A helical minibinder against a DUF6998 domain

An arginine, standing on a strand beside a largely hydrophobic helix, marks this site on a DUF6998 domain-containing protein from Pseudomonadota. The binder has 80 residues and lays two helices across the site.

Target sequence: MESIFPGRKFTLDGHLVGSIGEVAAAYIFDLDLNPASTMGHDARSRCGRNVEIKLTQGRSVAIRHEPEHLIVLHRPIGGPLRVVFNGPGSLAWTAAGRMQKNGQRPISLSRLSQISQDVTPEGRLPEVREPPV

Starting binder: QPRRSREALYERAPDKIRKFFDKLDIIQRKMAKMRRGGGGGDDEEELEKLIRDFMYDFQDFMSEFKSDDDDDRRRRRRRQ

The two are predicted to dock like this:
């Protein structure tokens, strides 16, 4: 790892996880993935919403700006993939913690699961396929 | 009929995505072992090769999800 990407192994690890998350979300929700610039996980839904995608193997994610639509996936190492949140970004943004020094606001998977119950049917994107794992 | 290639992609996608998660698990276990000082120089080189092969295979798979973008870009660039 270090000889290909010196001093960047945390970035590479997060890049791998994030990239699989984009494809998994595109499969489940029938999204069009945008051309990636560097760290974009942006997609567009069939109905035209801009979608931000997060995949974590831990217990929280972080958001830098209020997305229009947010999908959060959780997959513990070796475990199944599940959809934790699928709804308007405003609900997640309102519930997120304080802005950290890195310019992001954290939100736990527990909190995301809780606020997911407040998402109306119109606020969800359809899960057109089962999670692949 | 005109979406046949996308449908074929989605039929293959779950097996491919599962295999990418399996490879990710292997990579992350090897990285954790190396952080604990359990690997030598050959193990580091093996891990680098595994990550590079993963990235190549995954980039190729990702391009299947974006294939129609390239055709649109070519049409927009052809003028006059």
């Amino acid at each position: 790892m270090e000889s290909i990407f010196p001093g960047r192994k945390f970035t590479l690890d997060g890049h791998l996880v994030g990239s699989i998350g984009e494809v998994a979300a595109a499969y489940i929700f029938d999204l069009d993935l945008n051309p990636a610039s560097t760290m974009g996980h942006d997609a567009r839904s069939r109905c035209g919403r801009n979608v931000e995608i997060k995949l974590t193997q831990g217990r929280s994610v972080a958001i830098r700006h209020e997305p229009e639509h947010l999908i959060v996936l959780h997959r513990p190492i070796g475990g199944p993939l599940r959809v934790v949140f699928n709804g308007p970004g405003s609900l997640a943004w309102t519930a997120a913690g304080r802005m950290q020094k890195n310019g992001q606001r954290p939100i736990s998977l527990s909190r995301l699961s809780q606020i997911s119950q407040d998402v109306t049917p119109e606020g969800r994107l359809p899960e057109v396929r089962e999670p692949p794992v | 009929q005109p979406r046949r290639s996308r449908e074929a992609l989605y039929e293959r996608a779950p097996d491919k995505i599962r295999k990418f998660f399996d490879k990710l698990d292997i990579i992350q276990r090897k990285m954790a072992k190396m952080r604990r000082g359990g690997g030598g120089g050959d193990d580091e080189e093996e891990l680098e090769k595994l990550i590079r092969d993963f990235m190549y295979d995954f980039q190729d798979f990702m391009s299947e999800f974006k294939s129609d973008d390239d055709d649109d870009r070519r049409r927009r660039r052809r003028r006059q």

Every structure here is predicted, and every effect on binding is a computed judgment of the interface, with nothing measured.

The binder's first helix runs from the target's Asp32, past Tyr27 and Ile20, to Arg75. Its second helix covers the target's Leu16, Val23 and Leu33. Mutations always refer to the binder, and each mutant is built on, and compared with, the best design so far.

1. Given Asp25Leu/Glu48Asn, the model would expect greatly diminished binding. Asp25, on the first helix, forms a salt bridge with the target's Arg75 and a hydrogen bond to the Gly78 backbone, and leucine can do neither. Glu48, on the second, hydrogen-bonds to the target's Ser3 and rests against Ile4. The mutant has no reliable pose, so its contacts cannot be read, and either change could be responsible. We keep the starting design.

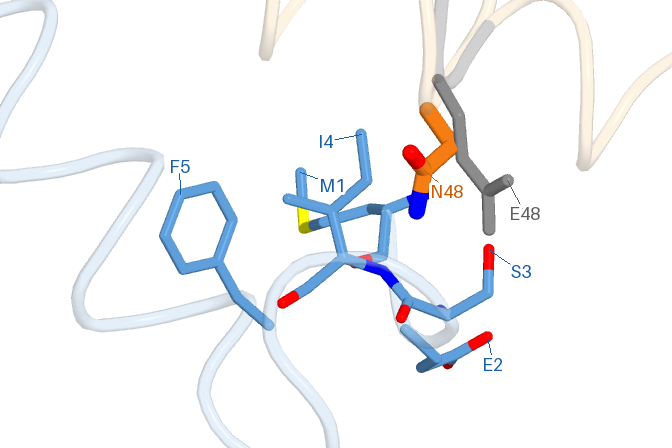
Glu48Asn near the target's Ser3 and Ile4, with the mutant laid onto the earlier pose, the old side chain gray, the new one orange and target residues blue. These views use one predicted model apiece and draw its polar contacts as dashes; only those that persist from model to model count as bonds in the text.

2. Here Pro14Gly keeps predicted binding about steady. The proline, in the first helix, lies against the target's Tyr27 and Pro132, which glycine only grazes. The pose shifts: the binder's Phe21 gains the target's Ala24, while Met62 loses Leu33 and Phe65 loses Val23. The proline's packing seems dispensable, but with no gain it stays.

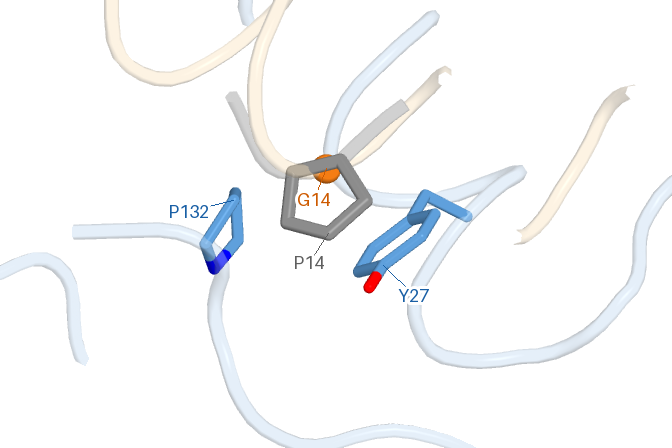
Pro14Gly beside the target's Tyr27 and Pro132.

3. In silico, Glu44Ala should leave affinity essentially unaltered. This second-helix glutamate only brushes the target's Met1 and Glu2, and alanine makes no lasting contact. There is apparently little to lose here, and the mutation is not kept.

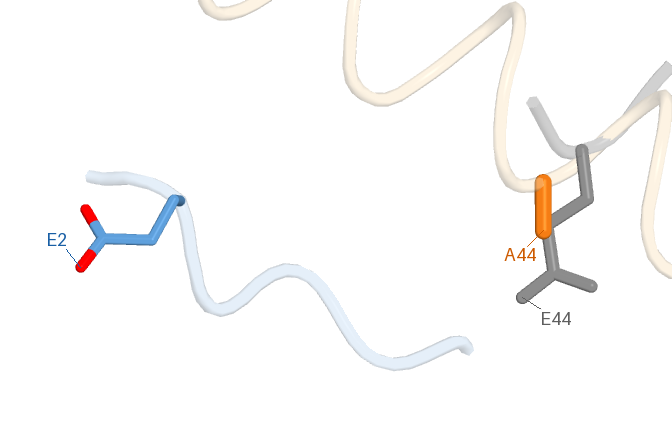
Glu44Ala near the target's Glu2.

4. With Glu11Arg/Glu48Arg, the model expects weaker binding. Position 11, on the first helix, has no steady target contact either way. Arg48 gives up the glutamate's hydrogen bond to the target's Ser3 and its packing on Ile4, and merely grazes Met1. The binder's Met31 and Met55 pick up the target's Leu12 and Phe5, respectively. The loss at 48 is the likelier cause, though two charges are reversed at once. Neither mutation is retained.

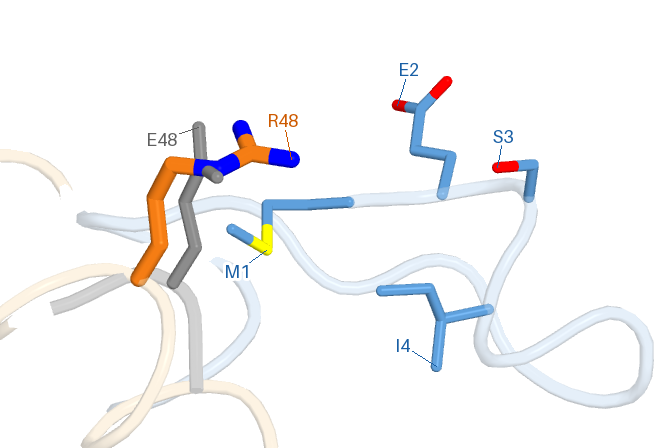
Glu48Arg beside the target's Met1, Glu2, Ser3 and Ile4.

5. Here Met62Gln raises predicted binding. The methionine, late in the second helix, packs against the target's Val23 and Leu33. Glutamine keeps Val23 and adds a hydrogen bond to Glu22, while the binder's Arg35 comes to rest on the target's Phe10. An amide on a chain of similar length probably suits this spot, where hydrophobic surface meets a carboxylate. This becomes the best design so far.

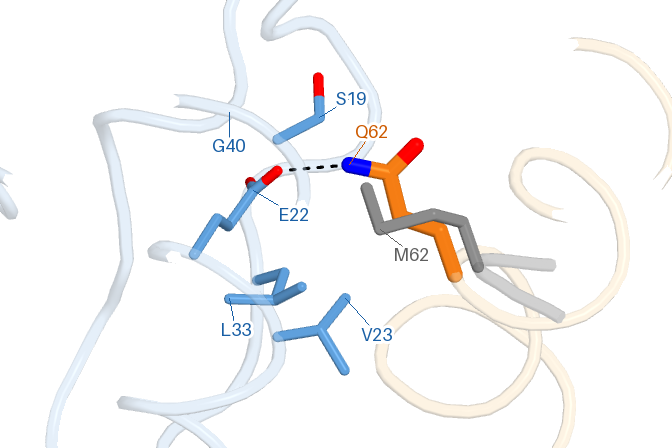
Met62Gln among the target's Ser19, Glu22, Val23 and Leu33.

6. In silico, Tyr10Phe/Phe58Val should raise affinity. Without its hydroxyl, the binder's residue 10 trades a hydrogen bond to the target's Asp30 for packing against it, and keeps Tyr27 and Arg129. On the second helix, Val58 holds the target's Ser19 and Ile20 but exchanges Val23 for Leu16.

   Elsewhere, the binder's Arg6 gains a salt bridge to Asp30, Ile17 reaches Ala24 and Phe21 reaches Leu81, while Leu24 leaves the target's Leu16 and Ile20. The smaller valine may let the helices settle differently, and the missing hydroxyl may free Asp30 for the arginine, but neither is tested alone. Both join Gln62 in the best design so far.

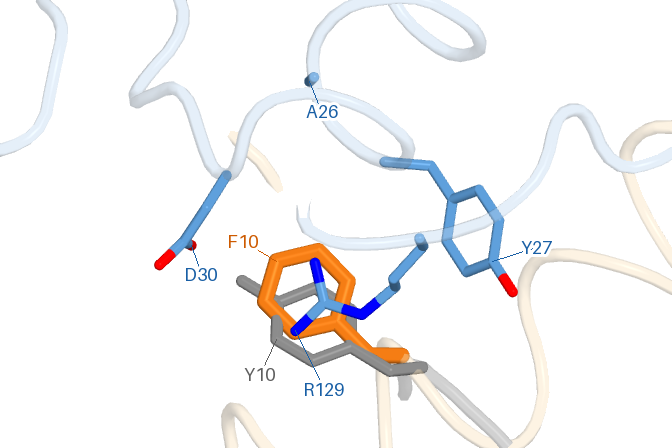
Tyr10Phe among the target's Ala26, Tyr27, Asp30 and Arg129.

7. Given Phe20Leu/Phe21Tyr, the model would expect much poorer binding. Both sit midway along the first helix. Phe20 packs on the target's Ile20, a contact leucine does not sustain. Tyr21 keeps the target's Ile20, Arg75 and Val133 but loses Leu55 and Leu81, and the binder's Asp25 loses its hydrogen bond to Gly78. A hydroxyl may be hard to bury among those leucines, although the loss at 20 could matter too. Both phenylalanines stay.

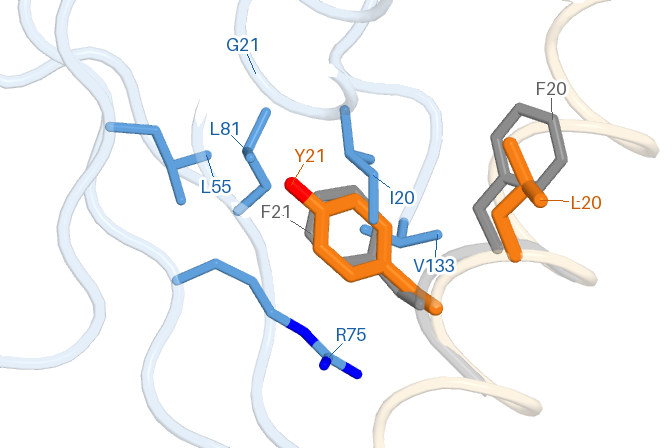
Phe20Leu/Phe21Tyr with the target's Ile20, Leu55, Arg75, Leu81 and Val133.

8. Here Gln28Asn/Asp69Gln leaves predicted binding much as it is. The shorter amide at 28, on the first helix, still hydrogen-bonds to the target's Gln57 and packs on Ile77, losing only Leu12. Position 69, in the loop after the second helix, has no steady contact before or after. Either amide seems to serve at 28, and the pair is not adopted.

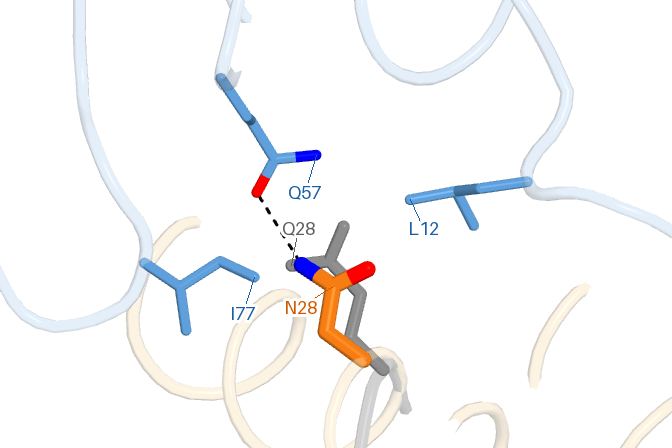
Gln28Asn beside the target's Leu12, Gln57 and Ile77.

9. In silico, Arg29Tyr/Arg35Glu should not appreciably alter affinity. Neither of these first-helix arginines holds a steady target contact in the best design so far. Tyr29 finds none either, while Glu35 leans on the target's Ile4. Both positions look peripheral, and the arginines remain.

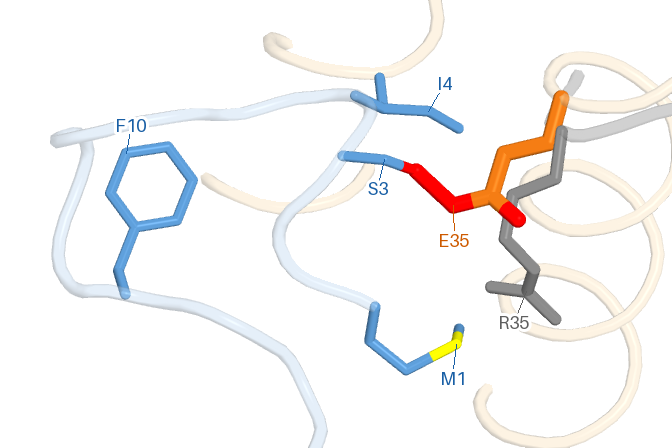
Arg35Glu near the target's Met1, Ser3, Ile4 and Phe10.

10. Given Asp69Gln alone, the model would expect about the same binding. Neither side chain engages the target steadily from this loop. That suggests the change is not masking an effect of Gln28Asn in mutant 8. Asp69 stays.

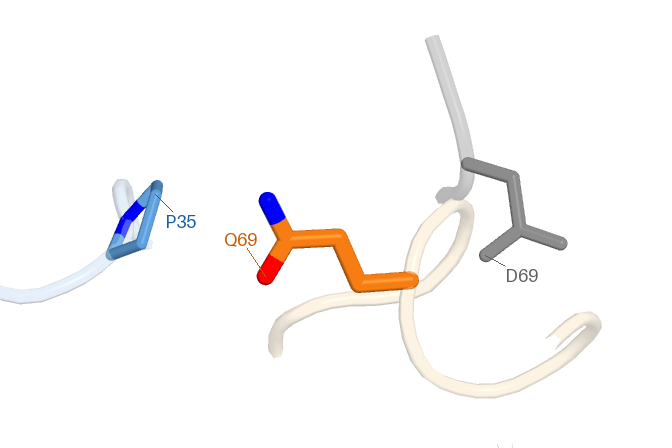
Asp69Gln near the target's Pro35, with the old binder laid onto the new pose.

11. Here Phe65Gln lowers predicted binding. At the end of the second helix, the ring covers the target's Val23, Ala26 and Leu33, and its backbone hydrogen-bonds to that of Leu33. Glutamine retains only the Leu33 packing. The binder's Phe10 picks up Ala26, but Arg6 loses its hydrogen bond to the target's Leu31 backbone and Gln62 loses Leu33. An amide is probably a poor cover for this nonpolar patch, and Phe65 is retained.

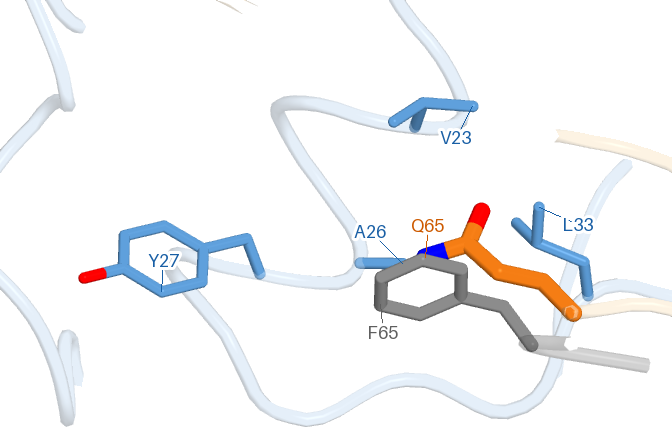
Phe65Gln against the target's Val23, Ala26, Tyr27 and Leu33.

12. In silico, Pro14Ala/Met31Trp should lower affinity. Ala14 packs on the target's Tyr27 as the proline does. Met31, further along the first helix, lies against the target's Phe10, Thr11 and Leu12, whereas tryptophan loses these and only skims Asp13. Since even glycine is tolerated at 14 in the starting design, I suspect the rigid indole cannot fit where the flexible methionine does. Neither mutation is kept.

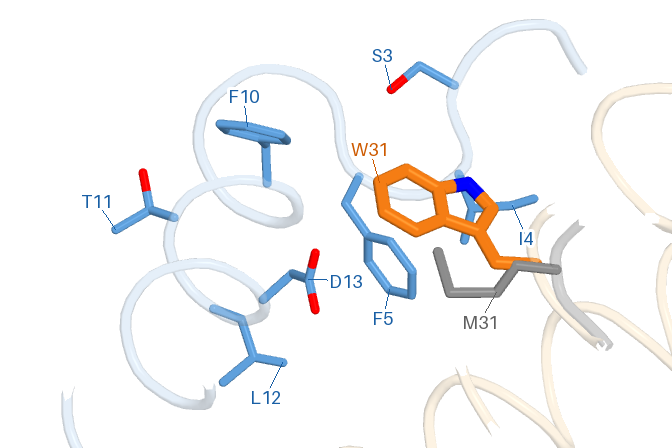
Met31Trp near the target's Phe10, Thr11, Leu12 and Asp13.

13. With Phe54Leu, the model expects little change in binding. On the second helix, leucine keeps the target's Leu16 but lets go of Ile20. The binder's Leu24 now reaches Ile20, perhaps compensating, amid other small gains and losses. A smaller hydrophobic residue seems adequate here, but offers no advantage and is not carried forward.

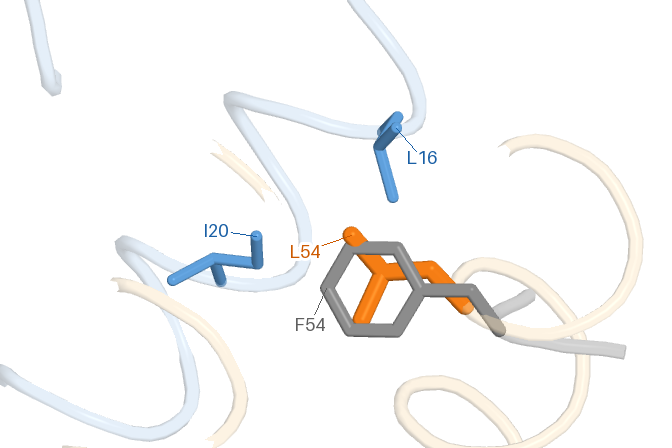
Phe54Leu beside the target's Leu16 and Ile20.

14. Here Phe21Tyr/Asp25Ser sharply lowers predicted binding. Tyr21 again loses the target's Leu55 and Leu81. Ser25, short and uncharged, scarcely reaches Arg75 and gives up both the salt bridge and the Gly78 hydrogen bond. The binder's Leu24 regains the target's Leu16 and Ile20, evidently not enough. Both mutations disturb the region around Arg75, and their effects cannot be separated. Neither is adopted.

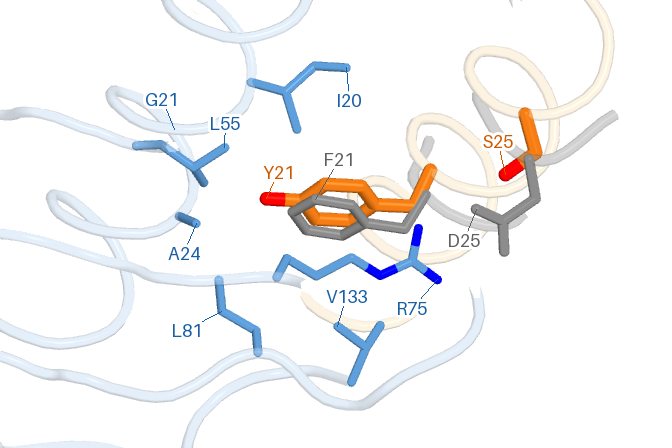
Phe21Tyr/Asp25Ser with the target's Ile20, Leu55, Arg75, Leu81 and Val133.

15. In silico, Arg6His/Asp25Glu should weaken affinity. Arg6, early in the first helix, forms salt bridges with the target's Asp30 and Asp32 and hydrogen-bonds to the Leu31 backbone, despite the like charge of Arg46 nearby. Histidine, shorter and mostly neutral, holds no steady contact. Nor does Glu25, although it keeps the negative charge, which suggests that length matters in pairing with the target's Arg75. Either loss could explain the result, and both original residues stay.

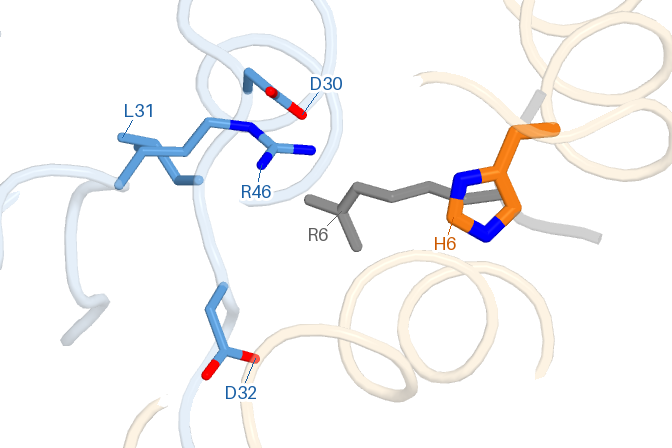
Arg6His near the target's Asp30, Leu31, Asp32 and Arg46.

16. Given Gln59Trp/Lys66Tyr, the model would expect roughly unaltered binding. Gln59, on the second helix, has no steady contact, while tryptophan hydrogen-bonds to the target's Ser19. In the following loop, Tyr66 extends the lysine's packing on the target's Leu33 to Asn34 and Pro35, though the binder's Gln62 loses Leu33. The added contacts bring no predicted gain, for no obvious reason, and the pair is not kept.

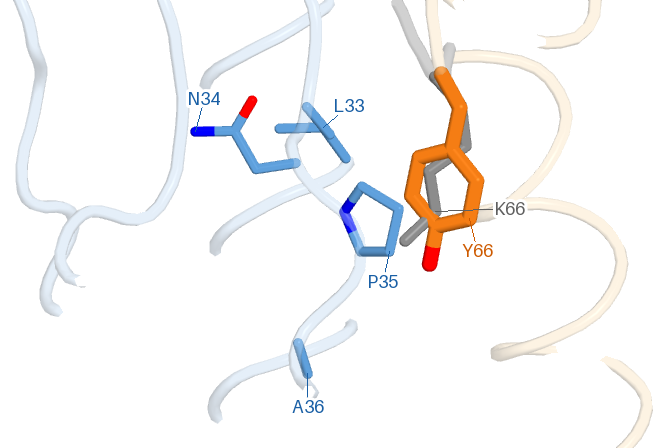
Lys66Tyr beside the target's Leu33, Asn34, Pro35 and Ala36.

The best design overall is mutant 6, carrying Tyr10Phe/Phe58Val/Met62Gln. Its interface is modelled with confidence, and it is predicted to bind far better than the start.

Final binder: QPRRSREALFERAPDKIRKFFDKLDIIQRKMAKMRRGGGGGDDEEELEKLIRDFMYDVQDFQSEFKSDDDDDRRRRRRRQ

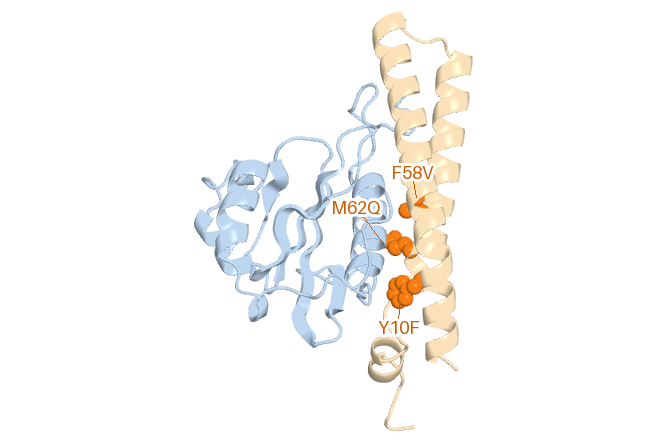
The final complex, with the target pale blue, the binder pale orange and the side chains that differ from the start as orange spheres.

For this target, the predictions favor a hydrophobic binder face bordered by well-placed polar groups. The evidence from single mutations favors glutamine at 62, bonded to the target's Glu22, and phenylalanine over glutamine at 65, covering Val23, Ala26 and Leu33. Phenylalanine at 10, against the target's Tyr27, and valine at 58, against Leu16 and Ile20, are favored as a pair.

With less certainty, because they change only in combination, the predictions favor arginine at 6 for the target's Asp30 and Asp32, phenylalanine at 20 for Ile20, phenylalanine at 21 for Leu55 and Leu81, and aspartate at 25 for Arg75. The same goes for methionine at 31, beside the target's Leu12, and glutamate at 48, which meets Ser3 in the starting design.

They argue against a hydroxyl on the ring at 21, leucine, serine or even glutamate at 25, a short neutral residue at 6, and a bulky ring at 31. Positions 14, 29, 35, 44, 59, 66 and 69 appear tolerant, while 28 accepts either amide and 54 a smaller hydrophobic side chain.